The target was a GIY-YIG nuclease family protein from Psychrobacter.

Target sequence, possibly one domain of the protein: MANNDGYIYILTNKFVPNIYKIGYTKRNPIERAKEISRATGVAGEWKVSRDWPVTEAYQTEQYIFAEFKSYRLDKKGEMFDFQGKGVEYVIKKMDNLLLKKQQKLKDYIDKLNKEKIEVQNRN

Starting binder sequence: MVEFTDEELLILASSLDSVMKYASKEELKKILKKLLKAAEKDEDGKFSEEFAEKIKKMYEELSQ

Structure prediction before any mutation:
């Protein structure tokens, strides 16, 4: 059941202020950030500013990319600019987004269970 | 019969493992059909090609 669990992360780089990398990993987010820093070939490092443990990490990333589409700098990239806002603003938006997803999913599952009980009671 | 907003459909598409845990086979087929329809109309690009293909494959497997 937990095979698709992982982390959503936000990375920052002091040499590229107000631009954030948002992505997922099934591994350690700190190790993932080191791999990304090595691959970019630029001065400075991408560091984890926040991560969230999530289920279905890849699918959750896709949901986040869809919801944050207007902040995405490149259609194929993982870089975002939230109209020049700082990382604490972005972290709060992510917190709210993931909480909303959890609550809506819970409400739907509760509805499914309620309908099951009602059908059984009528029979 | 519940009408879903585009946002709700996207949440369901990103949570299919969780939905499969609680939904009956028939309810899951209804959800997948709605998701396929939404993906075909996806003028805003909210459904990736990977999501659409995964949904189609799941729907076909349930129809066997």
């Amino acid at each position: 059941m937990a095979n698709n669990d992982g982390y959503i992360y936000i990375l920052t780089n002091k040499f590229v202020p107000n631009i954030y990398k948002i992505g997922y990993t099934k591994r350690n987010p700190i190790e993932r950030a080191k791999e990304i820093s090595r691959a970019t070939g630029v001065a400075g490092e991408w560091k984890v500013s926040r991560d969230w443990p999530v289920t279905e990490a890849y699918q959750t990333e896709q949901y986040i990319f869809a919801e944050f589409k207007s902040y995405r700098l490149d259609k194929k990239g993982e870089m975002f600019d939230f109209q020049g806002k700082g990382v604490e603003y972005v972290i709060k938006k992510m917190d709210n987004l993931l909480l909303k997803k959890q609550q809506k999913l819970k409400d739907y599952i509760d509805k499914l269970n309620k309908e099951k009980i009602e059908v059984q009671n009528r029979n | 019969m519940v009408e879903f907003t585009d946002e709700e459909l996207l949440i369901l598409a990103s949570s299919l493992d969780s939905v499969m845990k609680y939904a009956s086979k028939e309810e899951l087929k209804k959800i997948l059909k709605k998701l396929l329809k939404a993906a075909e109309k996806d003028e805003d690009g909210k459904f990736s090609e990977e999501f659409a293909e995964k949904i189609k494959k799941m729907y076909e497997e349930l129809s066997q």

None of these binders was made or tested, and all structures and binding effects are computational predictions.

Relative to the starting design, Asp42Asn greatly improved predicted binding. This binder loop position made no stable contact with the target as either Asp or Asn, but the modelled pose shifted. Binder Glu7 moved its salt bridge from target Lys100 to Lys104, while binder Leu10 and Ala13 came to rest against target Gln62 and Gln59, respectively. Hydrogen bonds from binder Leu16 to target Glu56 and from binder Asp17 to target Asn4 were lost. Removing a negative charge may have favored the new pose indirectly, although no contact at position 42 explained the gain. This variant became the parent, the design on which further mutations were made.

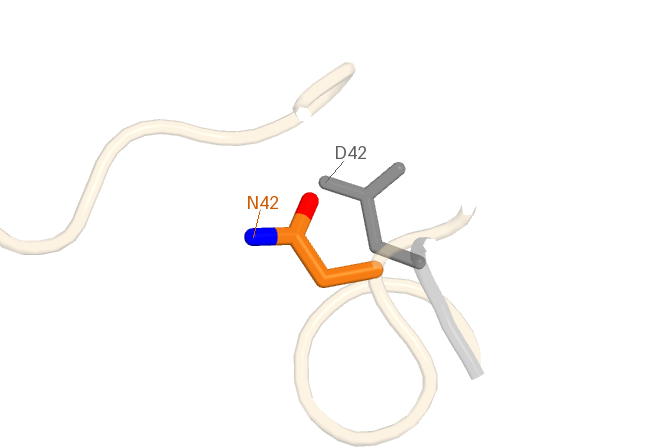
Asp42Asn with the old binder superimposed on the new pose, the old side chain in gray and the new in orange; target residues, blue in close-ups, are too distant to appear here. Only one of the repeated predictions is pictured each time, with dashes for its possible hydrogen bonds; the text goes by what most predictions agree on, which may be fewer bonds.

With Leu10Phe in place, the binder underperformed the parent in the prediction. Both side chains lay against target Gln62 and Tyr63 from the binder's first helix, and the only added contact was elsewhere, between binder Val2 and target Lys111. The larger, more rigid ring found no new partner and may have fitted this surface less well than leucine.

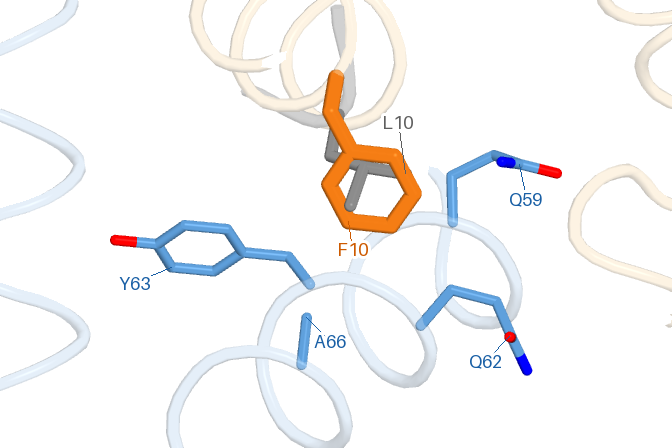
Leu10Phe beside target Gln59, Gln62, Tyr63 and Ala66.

The Lys46Glu variant was predicted to bind much less strongly than the parent. Lys46, in a binder loop, had formed a backbone hydrogen bond with target Gln59, whereas Glu46 held no lasting contact. The charge reversal may have displaced the loop, perhaps because a carboxylate was unfavorable near a part of the target that includes the acidic Glu56.

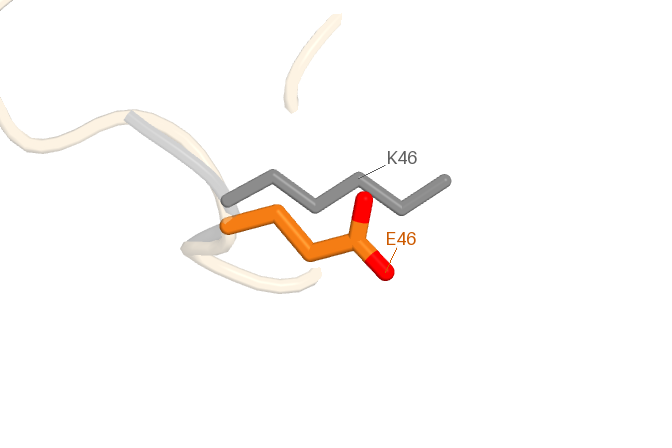
Lys46Glu with the old binder superimposed on the new pose and no target residue near enough to be drawn.

For Glu27Val, predicted binding improved over the parent. In the binder's second helix, Glu27 had touched only target Leu112, but Val27 packed against Leu112, Asn113 and Lys116. Nearby, binder Tyr22 gained a backbone hydrogen bond with target Asn113, and binder Ser24 gained both backbone and side-chain bonds to the same residue. A like-charge approach between binder Asp17 and target Glu56 also disappeared. A compact nonpolar side chain probably suited the leucine and the aliphatic part of the lysine better than a carboxylate, letting the adjacent loop settle against the target helix. Asp42Asn+Glu27Val became the parent.

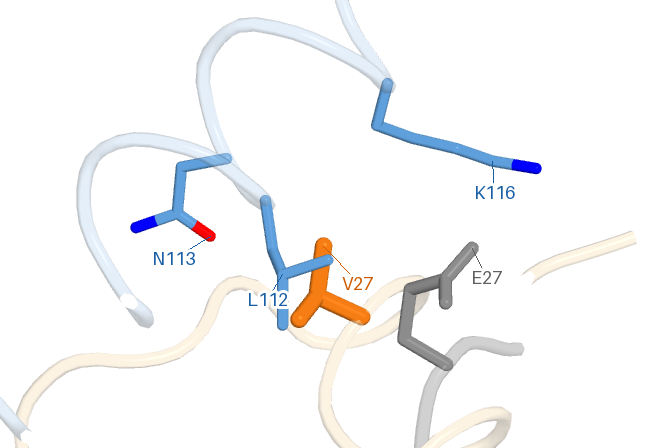
Glu27Val beside target Leu112, Asn113 and Lys116.

Carrying Ser24Thr, the binder roughly matched the parent in predicted binding. This loop residue kept its backbone hydrogen bond with target Asn113 but exchanged the side-chain bond for packing against that residue. The exchange appeared to be even, and Ser24 was retained.

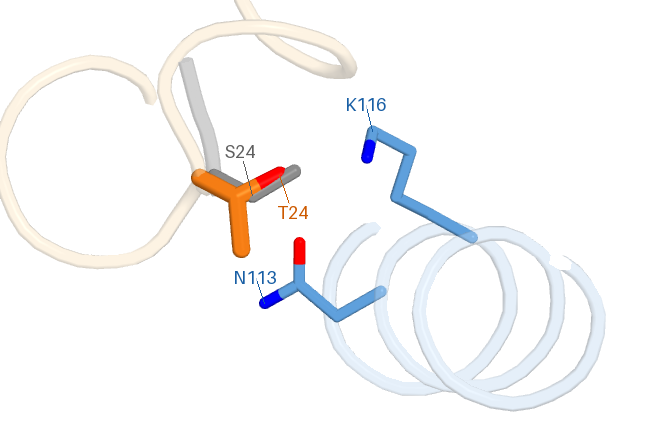
Ser24Thr beside target Asn113 and Lys116.

The Ile11Asn variant was expected to bind about as strongly as the parent. Ile11, in the first helix, had nestled among target Tyr63, Lys101, Lys104 and Leu105. Asn11 kept all of these contacts except Lys104 and hydrogen-bonded to both the backbone and the side chain of Lys101. Binder Glu7 also gained a hydrogen bond with target Tyr63, and binder Leu12 moved from target Tyr108 to Leu105. The new polar interactions may have offset the loss of hydrophobic surface, and the mutation was not carried forward.

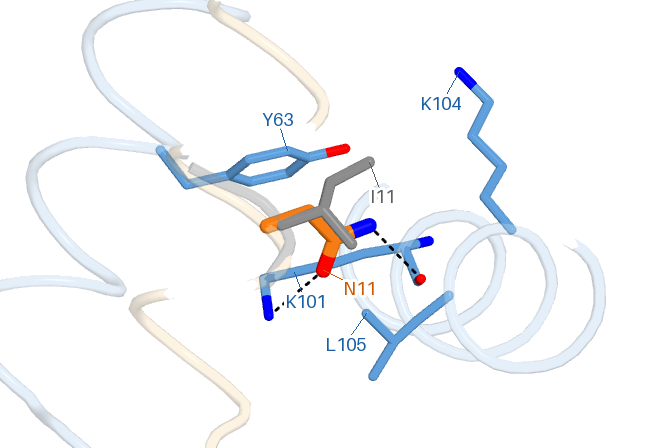
Ile11Asn among target Tyr63, Lys101, Lys104 and Leu105.

Glu26Asp left predicted binding essentially unchanged from the parent. The shorter side chain, in the binder's second helix, still lay against target Lys116 and now formed a salt bridge with it. Ion pairs at an exposed edge compete with water, which may explain why this one brought no clear benefit. The parent was kept.

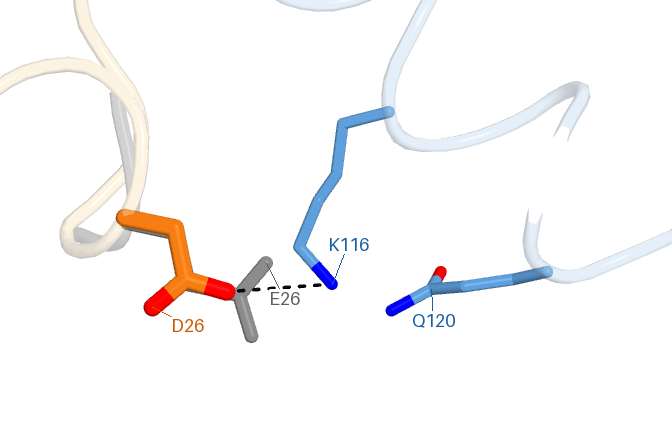
Glu26Asp near target Lys116 and Gln120.

With Phe51Glu, the binder fell below the parent in predicted binding. Phe51, in the third helix, had covered target Glu56 and Gln59. Glu51 still touched Gln59 but placed a negative charge near Glu56, which binder Asp17 also approached again. Hydrogen bonds from binder Glu8 to target Tyr108 and from binder Ser48 to target Gln59 were lost. Repulsion between Glu51 and target Glu56 was a plausible contributor to the decline.

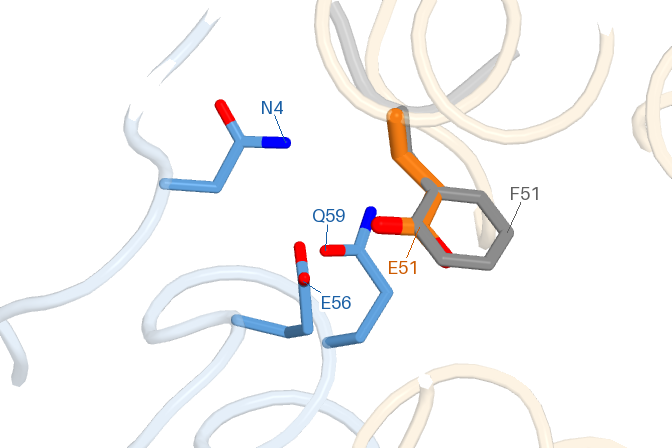
Phe51Glu near target Asn4, Glu56 and Gln59.

The Ala13Asn variant was predicted to bind less strongly than the parent. Both residues contacted target Gln59 from the first helix, but the amide added no hydrogen bond. Although binder Ser14 gained packing against target Lys101, three contacts disappeared: binder Phe4 with target Leu112, binder Glu8 with target Tyr108, and binder Lys46 with target Gln59. The larger side chain may have crowded Gln59 and disturbed the seating of the helix.

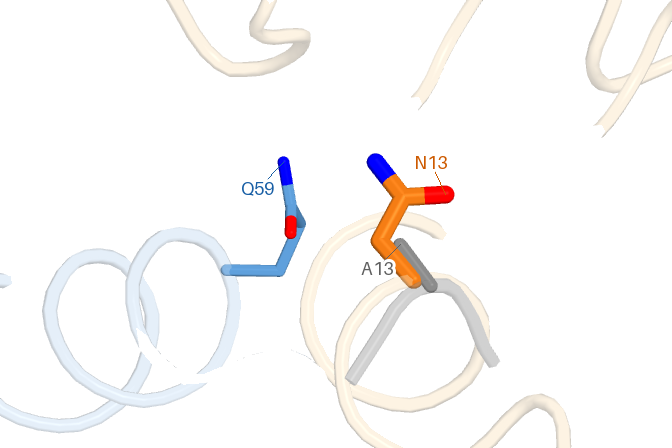
Ala13Asn beside target Gln59.

Relative to the parent, Ala23Arg caused predicted binding to deteriorate sharply. Ala23, in the loop between the first two helices, had only grazed target Ile109 and Asn113, and Arg23 made no stable contact. Binder Phe4, Glu8 and Leu12 all lost their contacts with target Tyr108. New packing of binder Ile11 against Tyr108 and a salt bridge from binder Glu50 to target Lys26 evidently did not compensate. A long, charged side chain was probably hard to accommodate where this loop met the target helix.

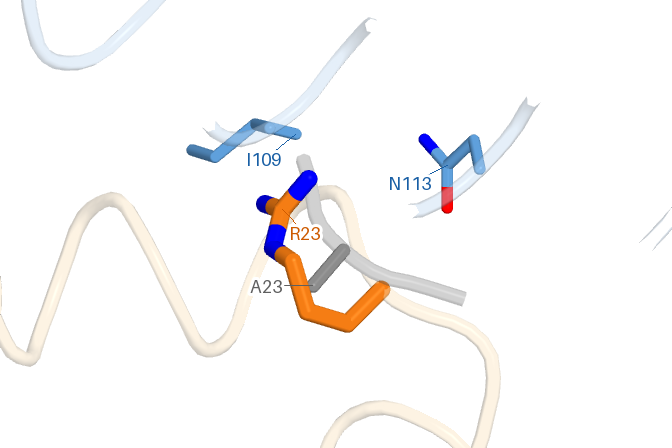
Ala23Arg near target Ile109 and Asn113.

With Lys46Asn in place, the modelled binder underperformed the parent. Asn46 preserved the backbone hydrogen bond with target Gln59 and added packing against Gln62, while binder Glu50 formed a salt bridge with target Lys26. These contacts did not account for the decline. Together with the larger loss for Lys46Glu, the result suggested a preference for positive charge here that the backbone bond alone could not satisfy.

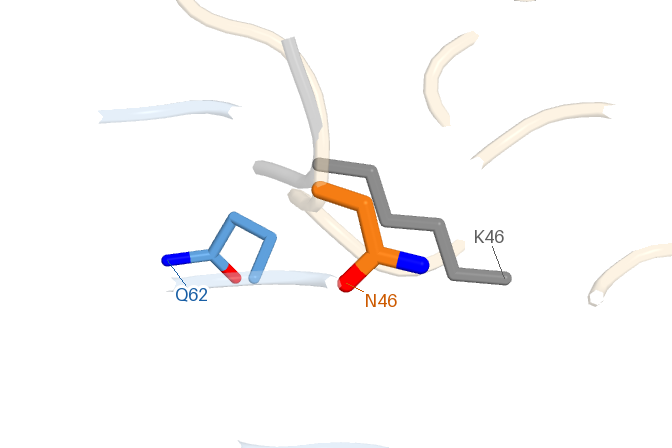
Lys46Asn beside target Gln62.

The Ala13Ser variant was expected to bind about as well as the parent. Ser13 kept the packing against target Gln59 and added a hydrogen bond to it, with no contacts lost elsewhere. The contrast with asparagine suggested that small size mattered more than polarity at this position. Ala13 was retained.

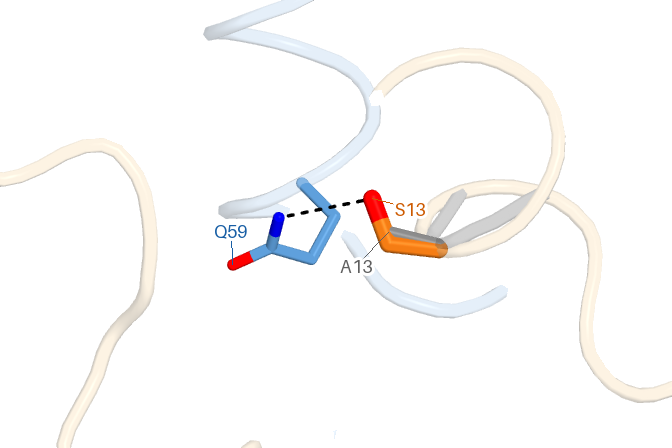
Ala13Ser beside target Gln59.

For Leu16Phe, predicted binding stayed near the level of the parent. Both side chains made only marginal contact with target Glu56 from the first helix. Elsewhere, binder Ser14 gained packing against target Lys101, and the like-charge approach of binder Asp17 to target Glu56 returned. The ring apparently had little target surface to bury, and the mutation was not adopted.

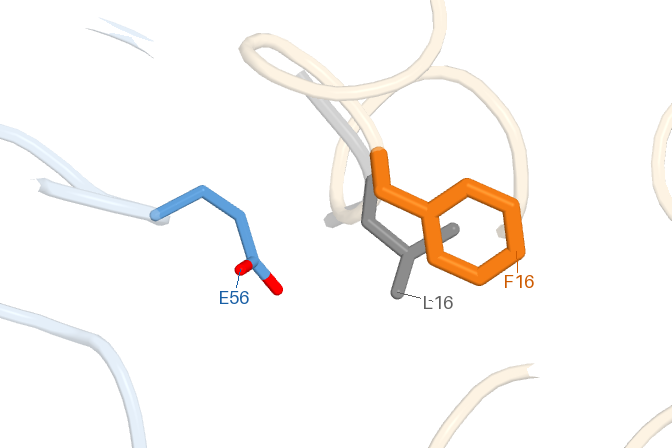
Leu16Phe near target Glu56.

Bearing Phe51Tyr, the binder fared worse than the parent in the prediction. The ring still lay against target Glu56 and Gln59, but its hydroxyl gained no hydrogen bond with the target. Binder Ala13 lost contact with Gln59, while binder Glu26 gained a salt bridge with target Lys116. The hydroxyl may have disturbed the packing around Gln59, though the contacts gave no firm explanation.

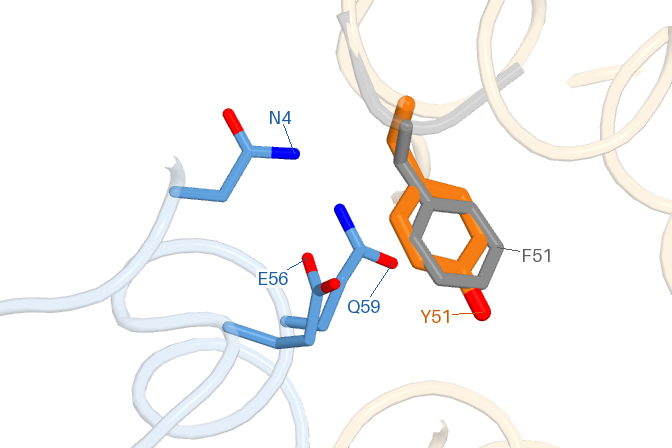
Phe51Tyr near target Asn4, Glu56 and Gln59.

The Phe51Ser variant was predicted to bind about as strongly as the parent. Ser51 gave up the contact with target Glu56 but both touched and hydrogen-bonded to Gln59. Binder Lys54 packed against Glu56, and binder Asp17 again came close to that like charge. An aromatic ring thus seemed dispensable when a small, neutral residue could engage Gln59 instead. Phe51 was retained.

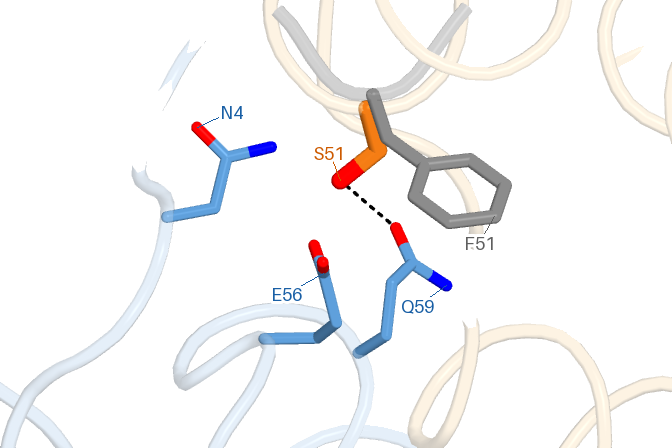
Phe51Ser near target Asn4, Glu56 and Gln59.

Compared with the parent, Glu26Gln left predicted binding about the same. Glu26 had rested against target Lys116, whereas Gln26 only brushed Lys116 and Gln120. Since neither gaining a salt bridge with aspartate nor removing the charge had a clear effect, this binder position probably contributed little. The parent was again kept.

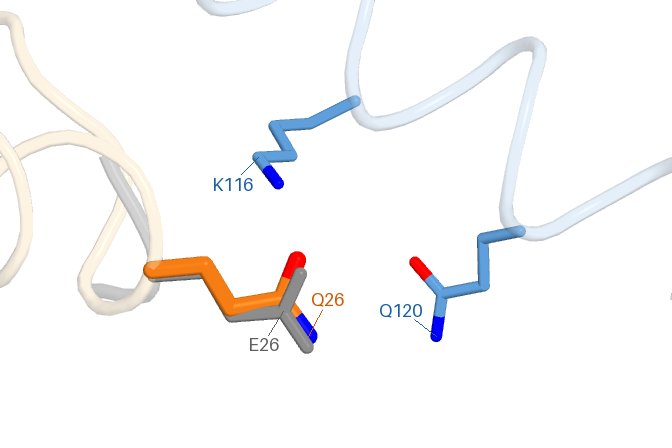
Glu26Gln near target Lys116 and Gln120.

The best design overall was Asp42Asn+Glu27Val, which had a confidently modelled interface and far better predicted binding than the starting design.

Final binder sequence: MVEFTDEELLILASSLDSVMKYASKEVLKKILKKLLKAAEKNEDGKFSEEFAEKIKKMYEELSQ

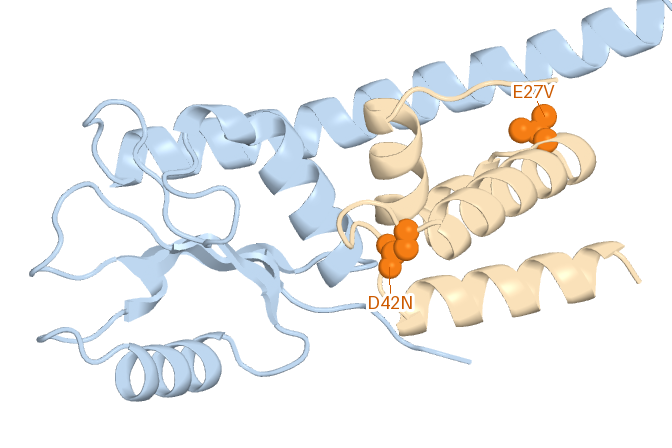
The final complex, with the target in pale blue, the binder in pale orange and the side chains that differ from the start, Asn42 and Val27, as orange spheres.

The predictions favored a binder that engaged two target helices. Along the helix spanning target Lys101 to Lys116, binder Phe4, Leu12, Val19, Tyr22 and Val27 supplied largely nonpolar packing against Tyr108, Ile109 and Leu112, with valine preferred to glutamate at position 27. Polar contacts bordered this surface: binder Glu7 with target Lys104, Glu8 with Tyr108, Ser14 and Ser15 with Lys101, and Tyr22 and Ser24 with Asn113. Binder position 11, between the two target helices, accepted either isoleucine or a hydrogen-bonding asparagine.

On the helix carrying target Gln59, Gln62 and Tyr63, the predictions favored leucine over phenylalanine at binder position 10, alanine or serine at 13, lysine at 46, and phenylalanine or serine at 51. Away from direct contact, they strongly preferred asparagine to aspartate at 42. Binder positions 16, 24 and 26 tolerated the conservative changes tried. The changes to avoid, according to the predictions, were added bulk at binder positions 10 and 13, arginine at 23, loss or especially reversal of the charge at 46, and tyrosine or glutamate at 51, next to target Glu56.